Interviewer: Which surface of the target does the binder cover?

Designer: The edge of a strand near the N-terminus, and a neighboring helix. The target is a Bradyrhizobium protein with a ubiquitin-like protease family domain. Every structure and binding outcome here is a computer prediction, not a measurement.

Interviewer: The target sequence is: MADFLFLPVNDASATDLNRRGSHWSFLLVDRRVRGRLVAYHYDSVLGYNDRFAATIAERVGANLQDAPISQQRNEYDCGVFVVDGTRALVSRLAAGPQPDLNLRNLVVDRRAL

The starting design, a 63-residue minibinder, is: MSVVERFNRVLDKILASGKYELLAIAVIPEDPPIFYIYVKRLSTGEIFAIKISKDGVRWYKLN

Structure prediction before any mutation:
């Protein structure tokens, strides 16, 4: 039984097939307390994917929360923040039952893509 | 190799290949942990669960 679920969030998840610009963020869904699911939204461009994250959180029955993550300085590194953020959280989850979910100090490596 | 190292290696390979769409990652925080990476093969639409555990890496076709 998976206690934690990482879900990509993309602003092109709407039915508008003409949308070309993409921004990726991600949710970490903590499922450890049955009936009280929390979805932590990590967005390296603060606020950008909020409504798309809210839609996913509603569908999975989780309470949405913004979570701290370092902010990207360009328009194209969001995928790097998703991958490196996911790896950091995976490593913390593997290390113990009380992971630090704060990514405000995340340092990204473009080679991760 | 630790299970976390194995997970990172598989994720790197999948992303670098360009052949798959990442759908989800599930974590079972046991000791050692178990990871699932869910992907869609873009060329076929096939959906796989990739299990990463102390026993290695195993692909399961879901559709």
């Amino acid at each position: 039984m998976a206690d934690f679920l990482f879900l990509p969030v993309n602003d092109a998840s709407a039915t508008d097939l003409n949308r070309r610009g993409s921004h990726w963020s991600f949710l970490l869904v903590d499922r450890r307390v049955r009936g009280r699911l929390v979805a932590y939204h990590y967005d390296s461009v603060l606020g950008y994917n909020d409504r798309f994250a809210a839609t996913i959180a509603e569908r999975v029955g989780a309470n949405l929360q913004d979570a701290p993550i370092s902010q990207q300085r360009n328009e194209y590194d969001c995928g790097v923040f998703v991958v490196d953020g996911t790896r950091a959280l995976v490593s913390r989850l593997a290390a113990g039952p009380q992971p630090d979910l704060n990514l405000r100090n995340l340092v990204v490596d473009r080679r991760a893509l | 190799m630790s299970v976390v190292e194995r997970f990172n290696r598989v994720l790197d390979k999948i992303l670098a290949s360009g052949k798959y769409e990442l759908l989800a990652i599930a974590v079972i925080p046991e000791d050692p942990p178990i990871f699932y990476i869910y992907v869609k093969r873009l060329s076929t639409g096939e959906i796989f669960a990739i299990k990463i555990s102390k026993d290695g890496v195993r692909w399961y076709k879901l559709n």

How do they meet?

Designer: The binder's first strand pairs with the target's through backbone hydrogen bonds, from Ile25 and Val27 to target Asp3, Phe4 and Phe6. Its first helix lies against target Val83, Arg87 and Val90, with Asp12 forming a salt bridge to Arg87. Each variant mutates the running best, initially this design, and is compared with it.

Interviewer: Binder Asn8 rests on target Arg87, and binder Ile28 on target Ala2. What is the predicted impact of N8L with I28T?

Designer: Predicted binding decreases, so the starting design stays. The variant has no reliable docked position. Leucine may suit the charged Arg87 poorly, or threonine may offer too little nonpolar surface, but the two effects can't be separated.

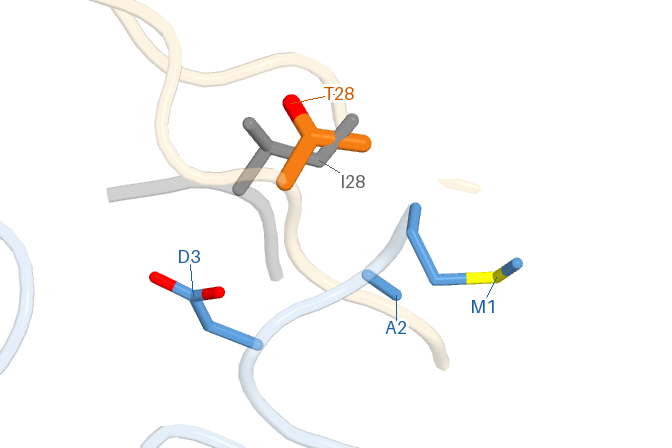
I28T near target Met1, Ala2 and Asp3, with the old side chain gray, the new one orange and target residues blue. The close-ups each come from a single predicted structure, whose polar contacts are dashed; some don't hold up in repeat predictions, and the text doesn't count them.

Interviewer: Phe35, on the binder's second strand, packs against target Val90. Might F35I be expected to bind more poorly?

Designer: No, it should bind far better, and it becomes the running best. Ile35 only grazes Val90, so added contact isn't the explanation. Perhaps the smaller, strand-favoring side chain lets the binder settle more comfortably against the target helix.

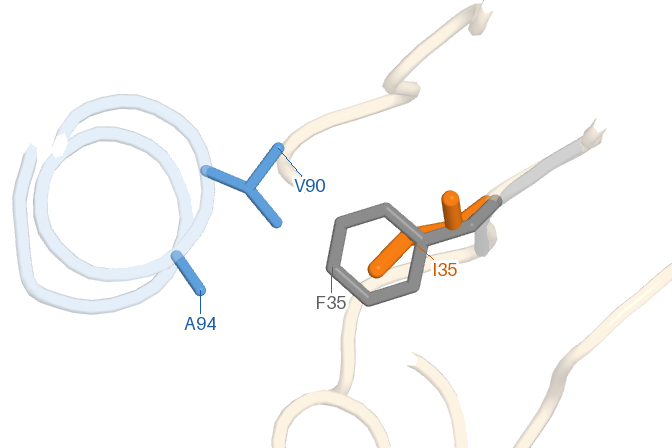
F35I with target Val90 and Ala94.

Interviewer: Binder Ile28 touches target Ala2, and Pro29, in the following loop, lies on target Asp3 and Phe4. Does I28V with P29R strengthen or weaken the modelled complex?

Designer: Neither, so both are dropped. Val28 keeps the Ala2 contact. Arg29 keeps proline's packing, bonds through its backbone to Asp3, and hydrogen-bonds to the backbone of target Leu93 and Gly96. Its positive charge near target Arg32 may offset those gains, as may binder Val27's lost packing on target Phe6 and Leu93.

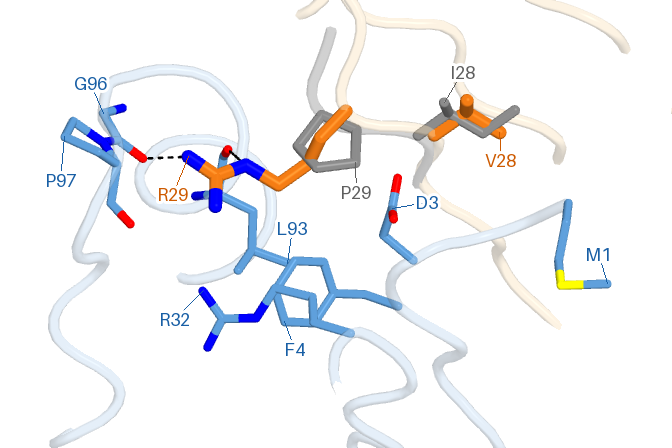
P29R and I28V with target Asp3, Phe4, Arg32, Leu93 and Gly96.

Interviewer: Leu11 in the binder's helix leans on target Arg87, and loop residue Pro33 on target Ala94. Does L11A with P33A improve predicted binding over the running best?

Designer: No, it declines sharply. Ala33 still reaches Ala94, while Ala11 hardly meets Arg87. Lost helix packing, a floppier loop, or both could be responsible.

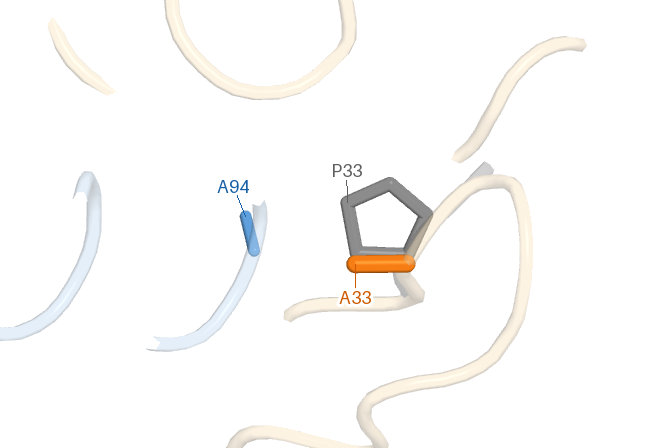
P33A beside target Ala94.

Interviewer: Phe7, also in the binder's helix, sits on target Val90. True or false: with F7R, the binder is predicted to bind less well.

Designer: True, and by a wide margin. No convincing arrangement of the complex emerges. A charged side chain is probably a poor partner for nonpolar Val90, especially with the target's positive Arg87 nearby.

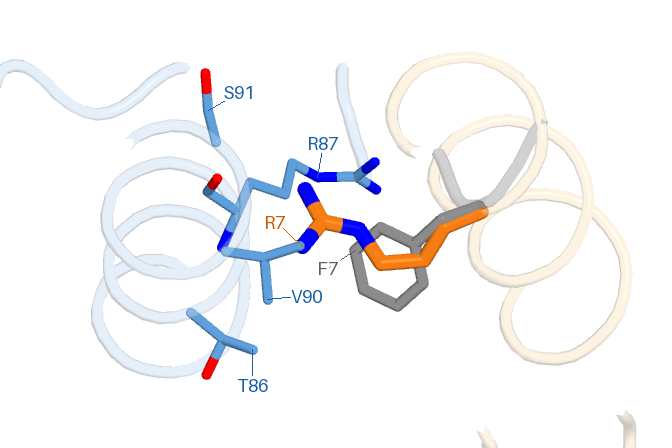
F7R, overlaid on the earlier design's pose, with target Thr86, Arg87, Val90 and Ser91.

Interviewer: Ala26, in the binder's pairing strand, just brushes target Ala2, Phe4 and Leu5. What does A26L do to predicted binding?

Designer: It falls steeply, and the binder's placement becomes uncertain. With backbone hydrogen bonds on either side of this position, there may be no room for leucine without pushing the strands apart.

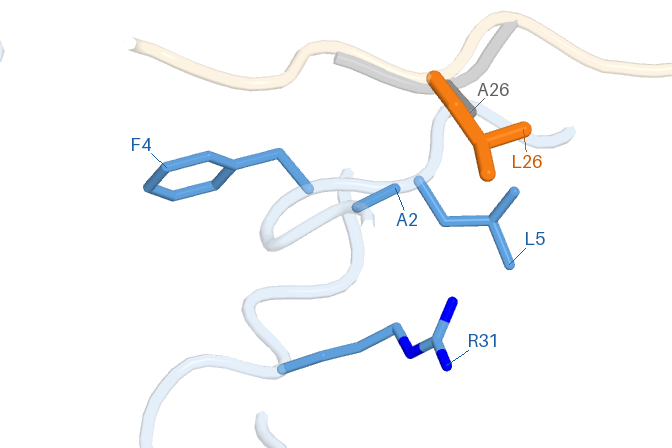
A26L with target Ala2, Phe4, Leu5 and Arg31.

Interviewer: Back to binder Ile28, on target Ala2, and Pro29, on target Asp3 and Phe4. Would you expect poorer binding from I28K with P29Q?

Designer: No, it should bind better, and both mutations join F35I in the running best. Lys28 packs on target Met1 as well as Ala2. Gln29 keeps the packing and, like arginine, hydrogen-bonds to Asp3, Leu93 and Gly96, but brings no charge toward target Arg32. That may help, as may the backbone NH that proline lacks, though neither mutation can take the credit alone. Elsewhere, binder Leu22 gains contact with target Pro8, while Val27 loses its contact with target Phe6.

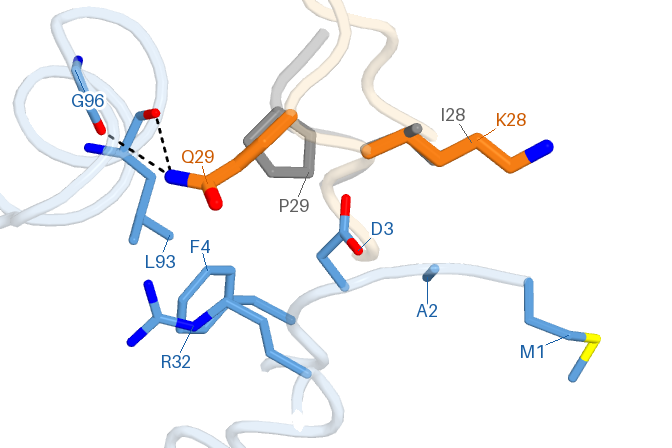
P29Q and I28K with target Met1, Ala2, Asp3, Phe4, Arg32, Leu93 and Gly96.

Interviewer: Binder Ala24 lightly touches the target strand from Leu5 to Pro8. Does A24L make the predicted complex stronger or weaker?

Designer: Neither, and it isn't kept. Leu24 packs on target Leu7, and binder Val27 regains target Phe6. But other contacts go, including binder Asn8's hydrogen bond to target Arg87 and Leu22's packing, so the changes may cancel.

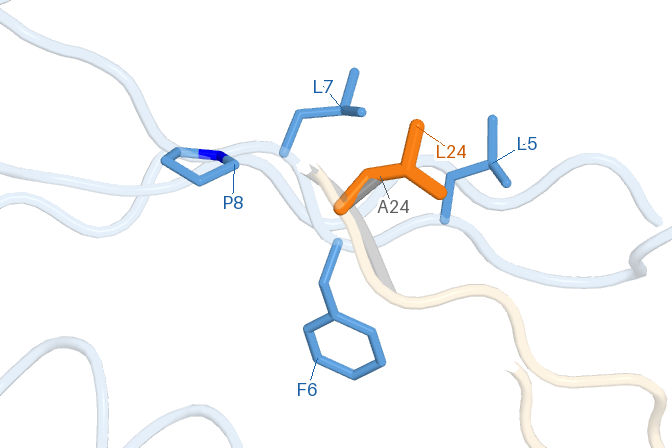
A24L with target Leu5, Phe6, Leu7 and Pro8.

Interviewer: Binder Ile14 has no lasting target contact, while Lys28 covers target Met1 and Ala2. Is I14V with K28I a predicted improvement?

Designer: No, it is on a par, and the running best stands. Val14 also stays clear of the target, and Ile28 only skims target Ala2 and Asp3. This suggests lysine's extra packing isn't essential.

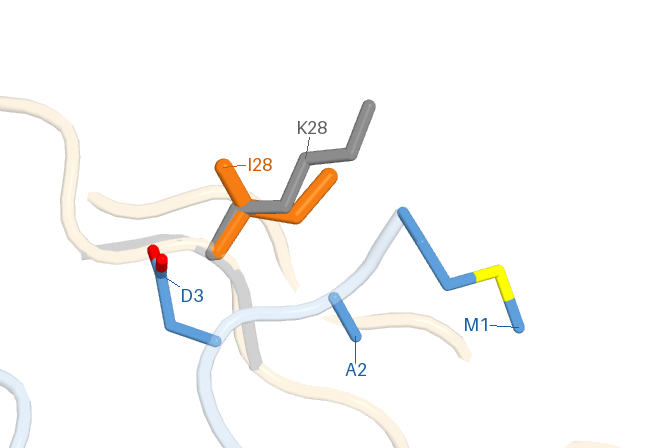
K28I with target Met1, Ala2 and Asp3.

Interviewer: Binder Leu22 rests on target Pro8, and Ala24 grazes target Leu5 through Pro8. True or false: L22I with A24L lowers predicted binding.

Designer: False; it should bind about as well, and neither is adopted. Ile22 nearly loses Pro8, while Leu24 again meets target Leu7. This end of the strand seems tolerant of different nonpolar shapes.

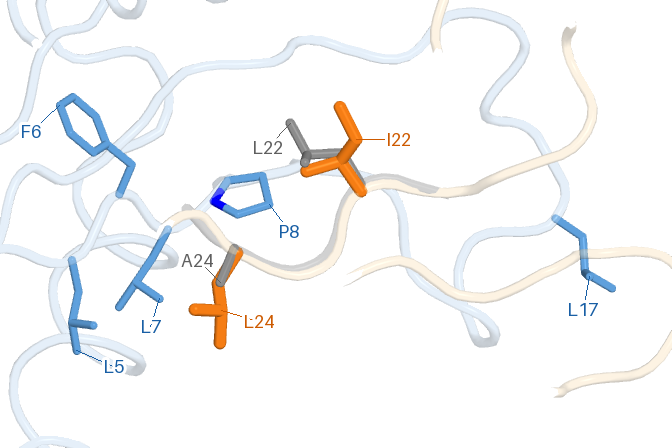
A24L and L22I with target Leu5, Phe6, Leu7 and Pro8.

Interviewer: Binder Leu11 packs on target Arg87, and Lys28 on target Met1 and Ala2. How does L11W with K28I affect predicted binding?

Designer: It is essentially unaffected, so nothing carries forward. Trp11 spreads over target Val83, Thr86 and Arg87 and hydrogen-bonds to Val83's backbone. Meanwhile Ile28 makes only faint contact, and the binder's Asn8 hydrogen bond and Leu22 packing disappear. There seems to be room for a large ring at position 11, without a net gain in this pairing.

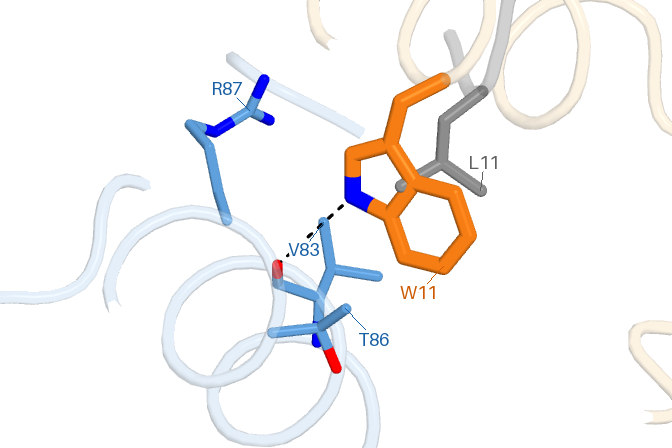
L11W with target Val83, Thr86 and Arg87.

Interviewer: Binder Leu23 scarcely reaches target Leu7 and Pro8. Might L23M be expected to weaken binding?

Designer: No, binding should be similar, and leucine stays. Met23 is just as peripheral, which probably explains why the swap matters little.

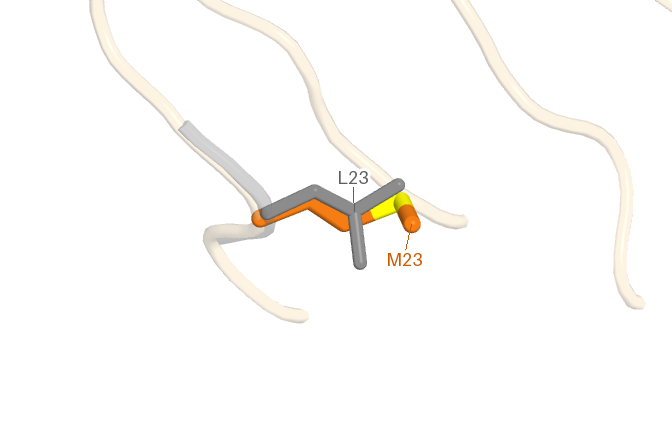
L23M, with no target residue close enough to be drawn.

Interviewer: Binder Gln29 bonds to target Asp3, Leu93 and Gly96, and Ile35 grazes target Val90. Does Q29V with I35V tighten or loosen the modelled complex?

Designer: It does neither, and the running best holds. Val35 still grazes Val90. Val29 gives up the bonds to Leu93 and Gly96 but keeps its backbone bond to Asp3 and its packing on target Asp3 and Phe4. Glutamine's side-chain bonds therefore look dispensable.

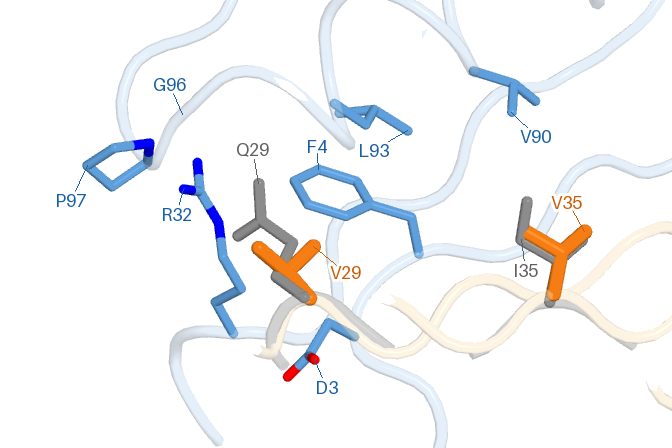
Q29V and I35V with target Asp3, Phe4, Val90, Leu93 and Gly96.

Interviewer: Binder Glu21 makes no consistent target contact, and Gln29 has those same bonds. Compared with the running best, does E21Q with Q29V improve predicted binding?

Designer: No, it is level, so both are set aside. Gln21 stays out of the interface, and Val29 again holds target Asp3 and Phe4. Position 29's backbone may matter more than its side chain.

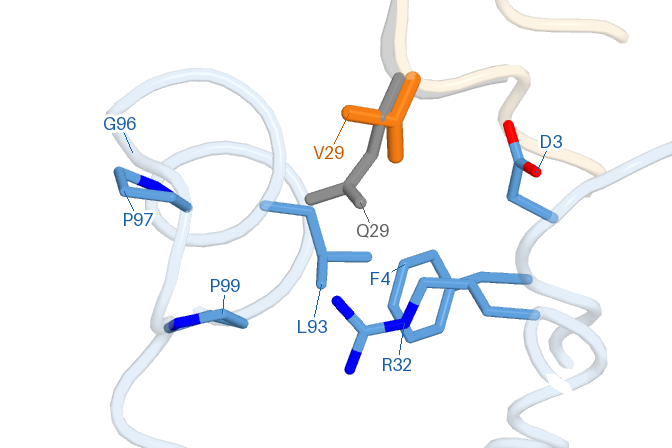
Q29V with target Asp3, Phe4, Arg32, Leu93 and Gly96.

Interviewer: Return to binder Phe7, on target Val90. True or false: F7Y is predicted to bind less well than the running best.

Designer: True. Tyr7 still packs on Val90, so the contacts don't explain the drop. Its hydroxyl may be costly to bury. Together with arginine's larger loss, this suggests the site prefers a wholly nonpolar side chain.

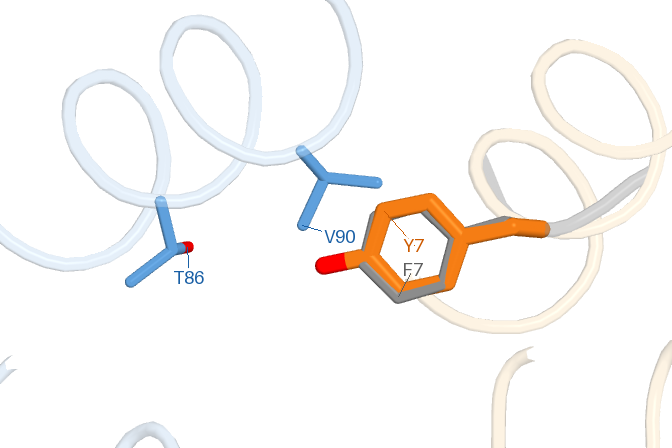
F7Y with target Thr86 and Val90.

Interviewer: Binder Val27 makes backbone hydrogen bonds with target Asp3 and Phe4 and touches target Leu93. What is the expected effect of V27A?

Designer: Predicted binding is about unchanged, and valine stays. Ala27 keeps both the strand pairing and the Leu93 contact, although binder Gln29 slips off target Phe4. The backbone probably does most of the work here.

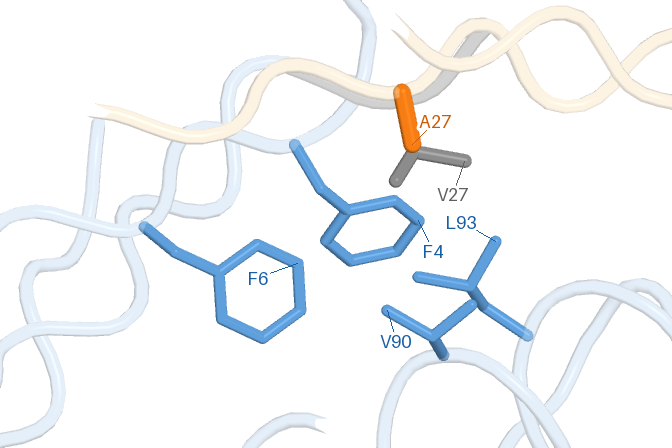
V27A with target Phe4, Phe6, Val90 and Leu93.

Interviewer: Binder Lys28 lies against target Met1 and Ala2. Should we expect K28H to bind more poorly?

Designer: No, it should bind similarly, and lysine is retained. His28 keeps both contacts and adds a hydrogen bond to Met1's backbone. The target's terminus may be too flexible for that bond to add much.

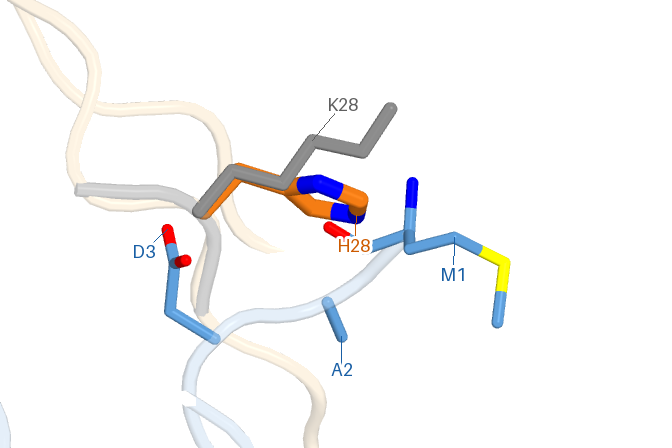
K28H with target Met1, Ala2 and Asp3.

Interviewer: Binder Pro33 rests on target Ala94. Does P33E strengthen or weaken the predicted complex?

Designer: It weakens it. Glu33 makes no stable target contact, and binder Pro32 meets Ala94 instead. The hydrogen bonds from binder Gln29 to target Leu93 and from Asn8 to target Arg87 are also lost. Proline probably shapes this loop while offering a nonpolar surface that glutamate cannot.

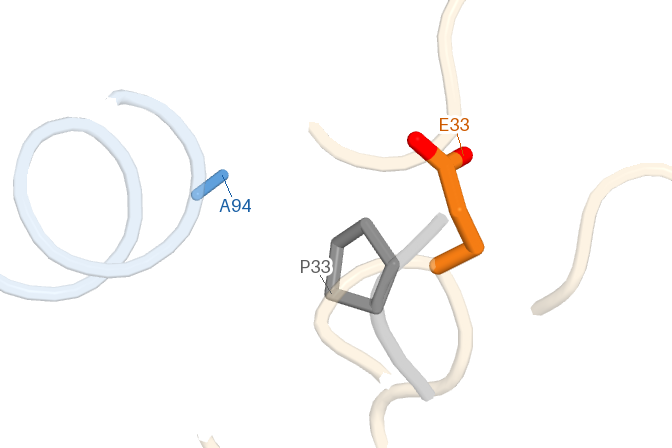
P33E beside target Ala94.

Interviewer: Which design comes out best overall?

Designer: The one carrying F35I, I28K and P29Q. It is predicted to bind far better than the start, with a confidently modelled interface. Its sequence is: MSVVERFNRVLDKILASGKYELLAIAVKQEDPPIIYIYVKRLSTGEIFAIKISKDGVRWYKLN

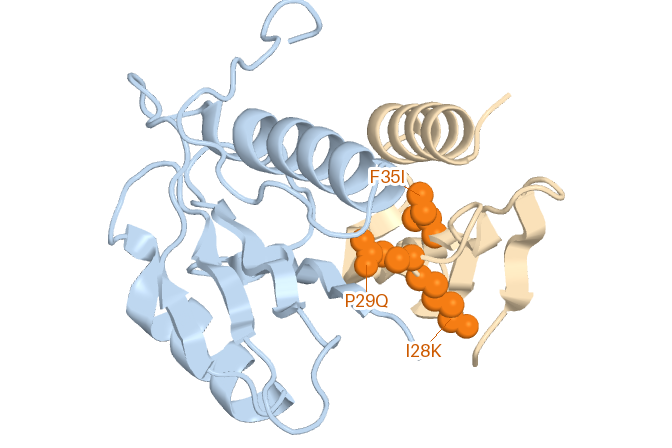
The final complex, with the target pale blue, the binder pale orange and the side chains that differ from the start as orange spheres.

Interviewer: What does this target want from a binder?

Designer: The predictions favor a strand paired with the target's Asp3 to Phe6 edge through the backbones of binder residues 25, 27 and 29, with small alanine at 26. Against the target helix, they favor phenylalanine at binder position 7 on Val90, proline at 33 on Ala94, and a compact branched residue at 35. Binder Asn8, Leu11 and Asp12 surround target Arg87, and Leu15 covers target Val83, though their individual contributions aren't isolated.

Binder positions 22 to 24 accept the nonpolar swaps tried, 28 accepts several side chains, and 29 does well with uncharged glutamine or valine. The predictions argue against charge or a hydroxyl at 7, bulk at 26, a return to phenylalanine at 35, and glutamate at 33. They also disfavor the pairs L11A with P33A and N8L with I28T.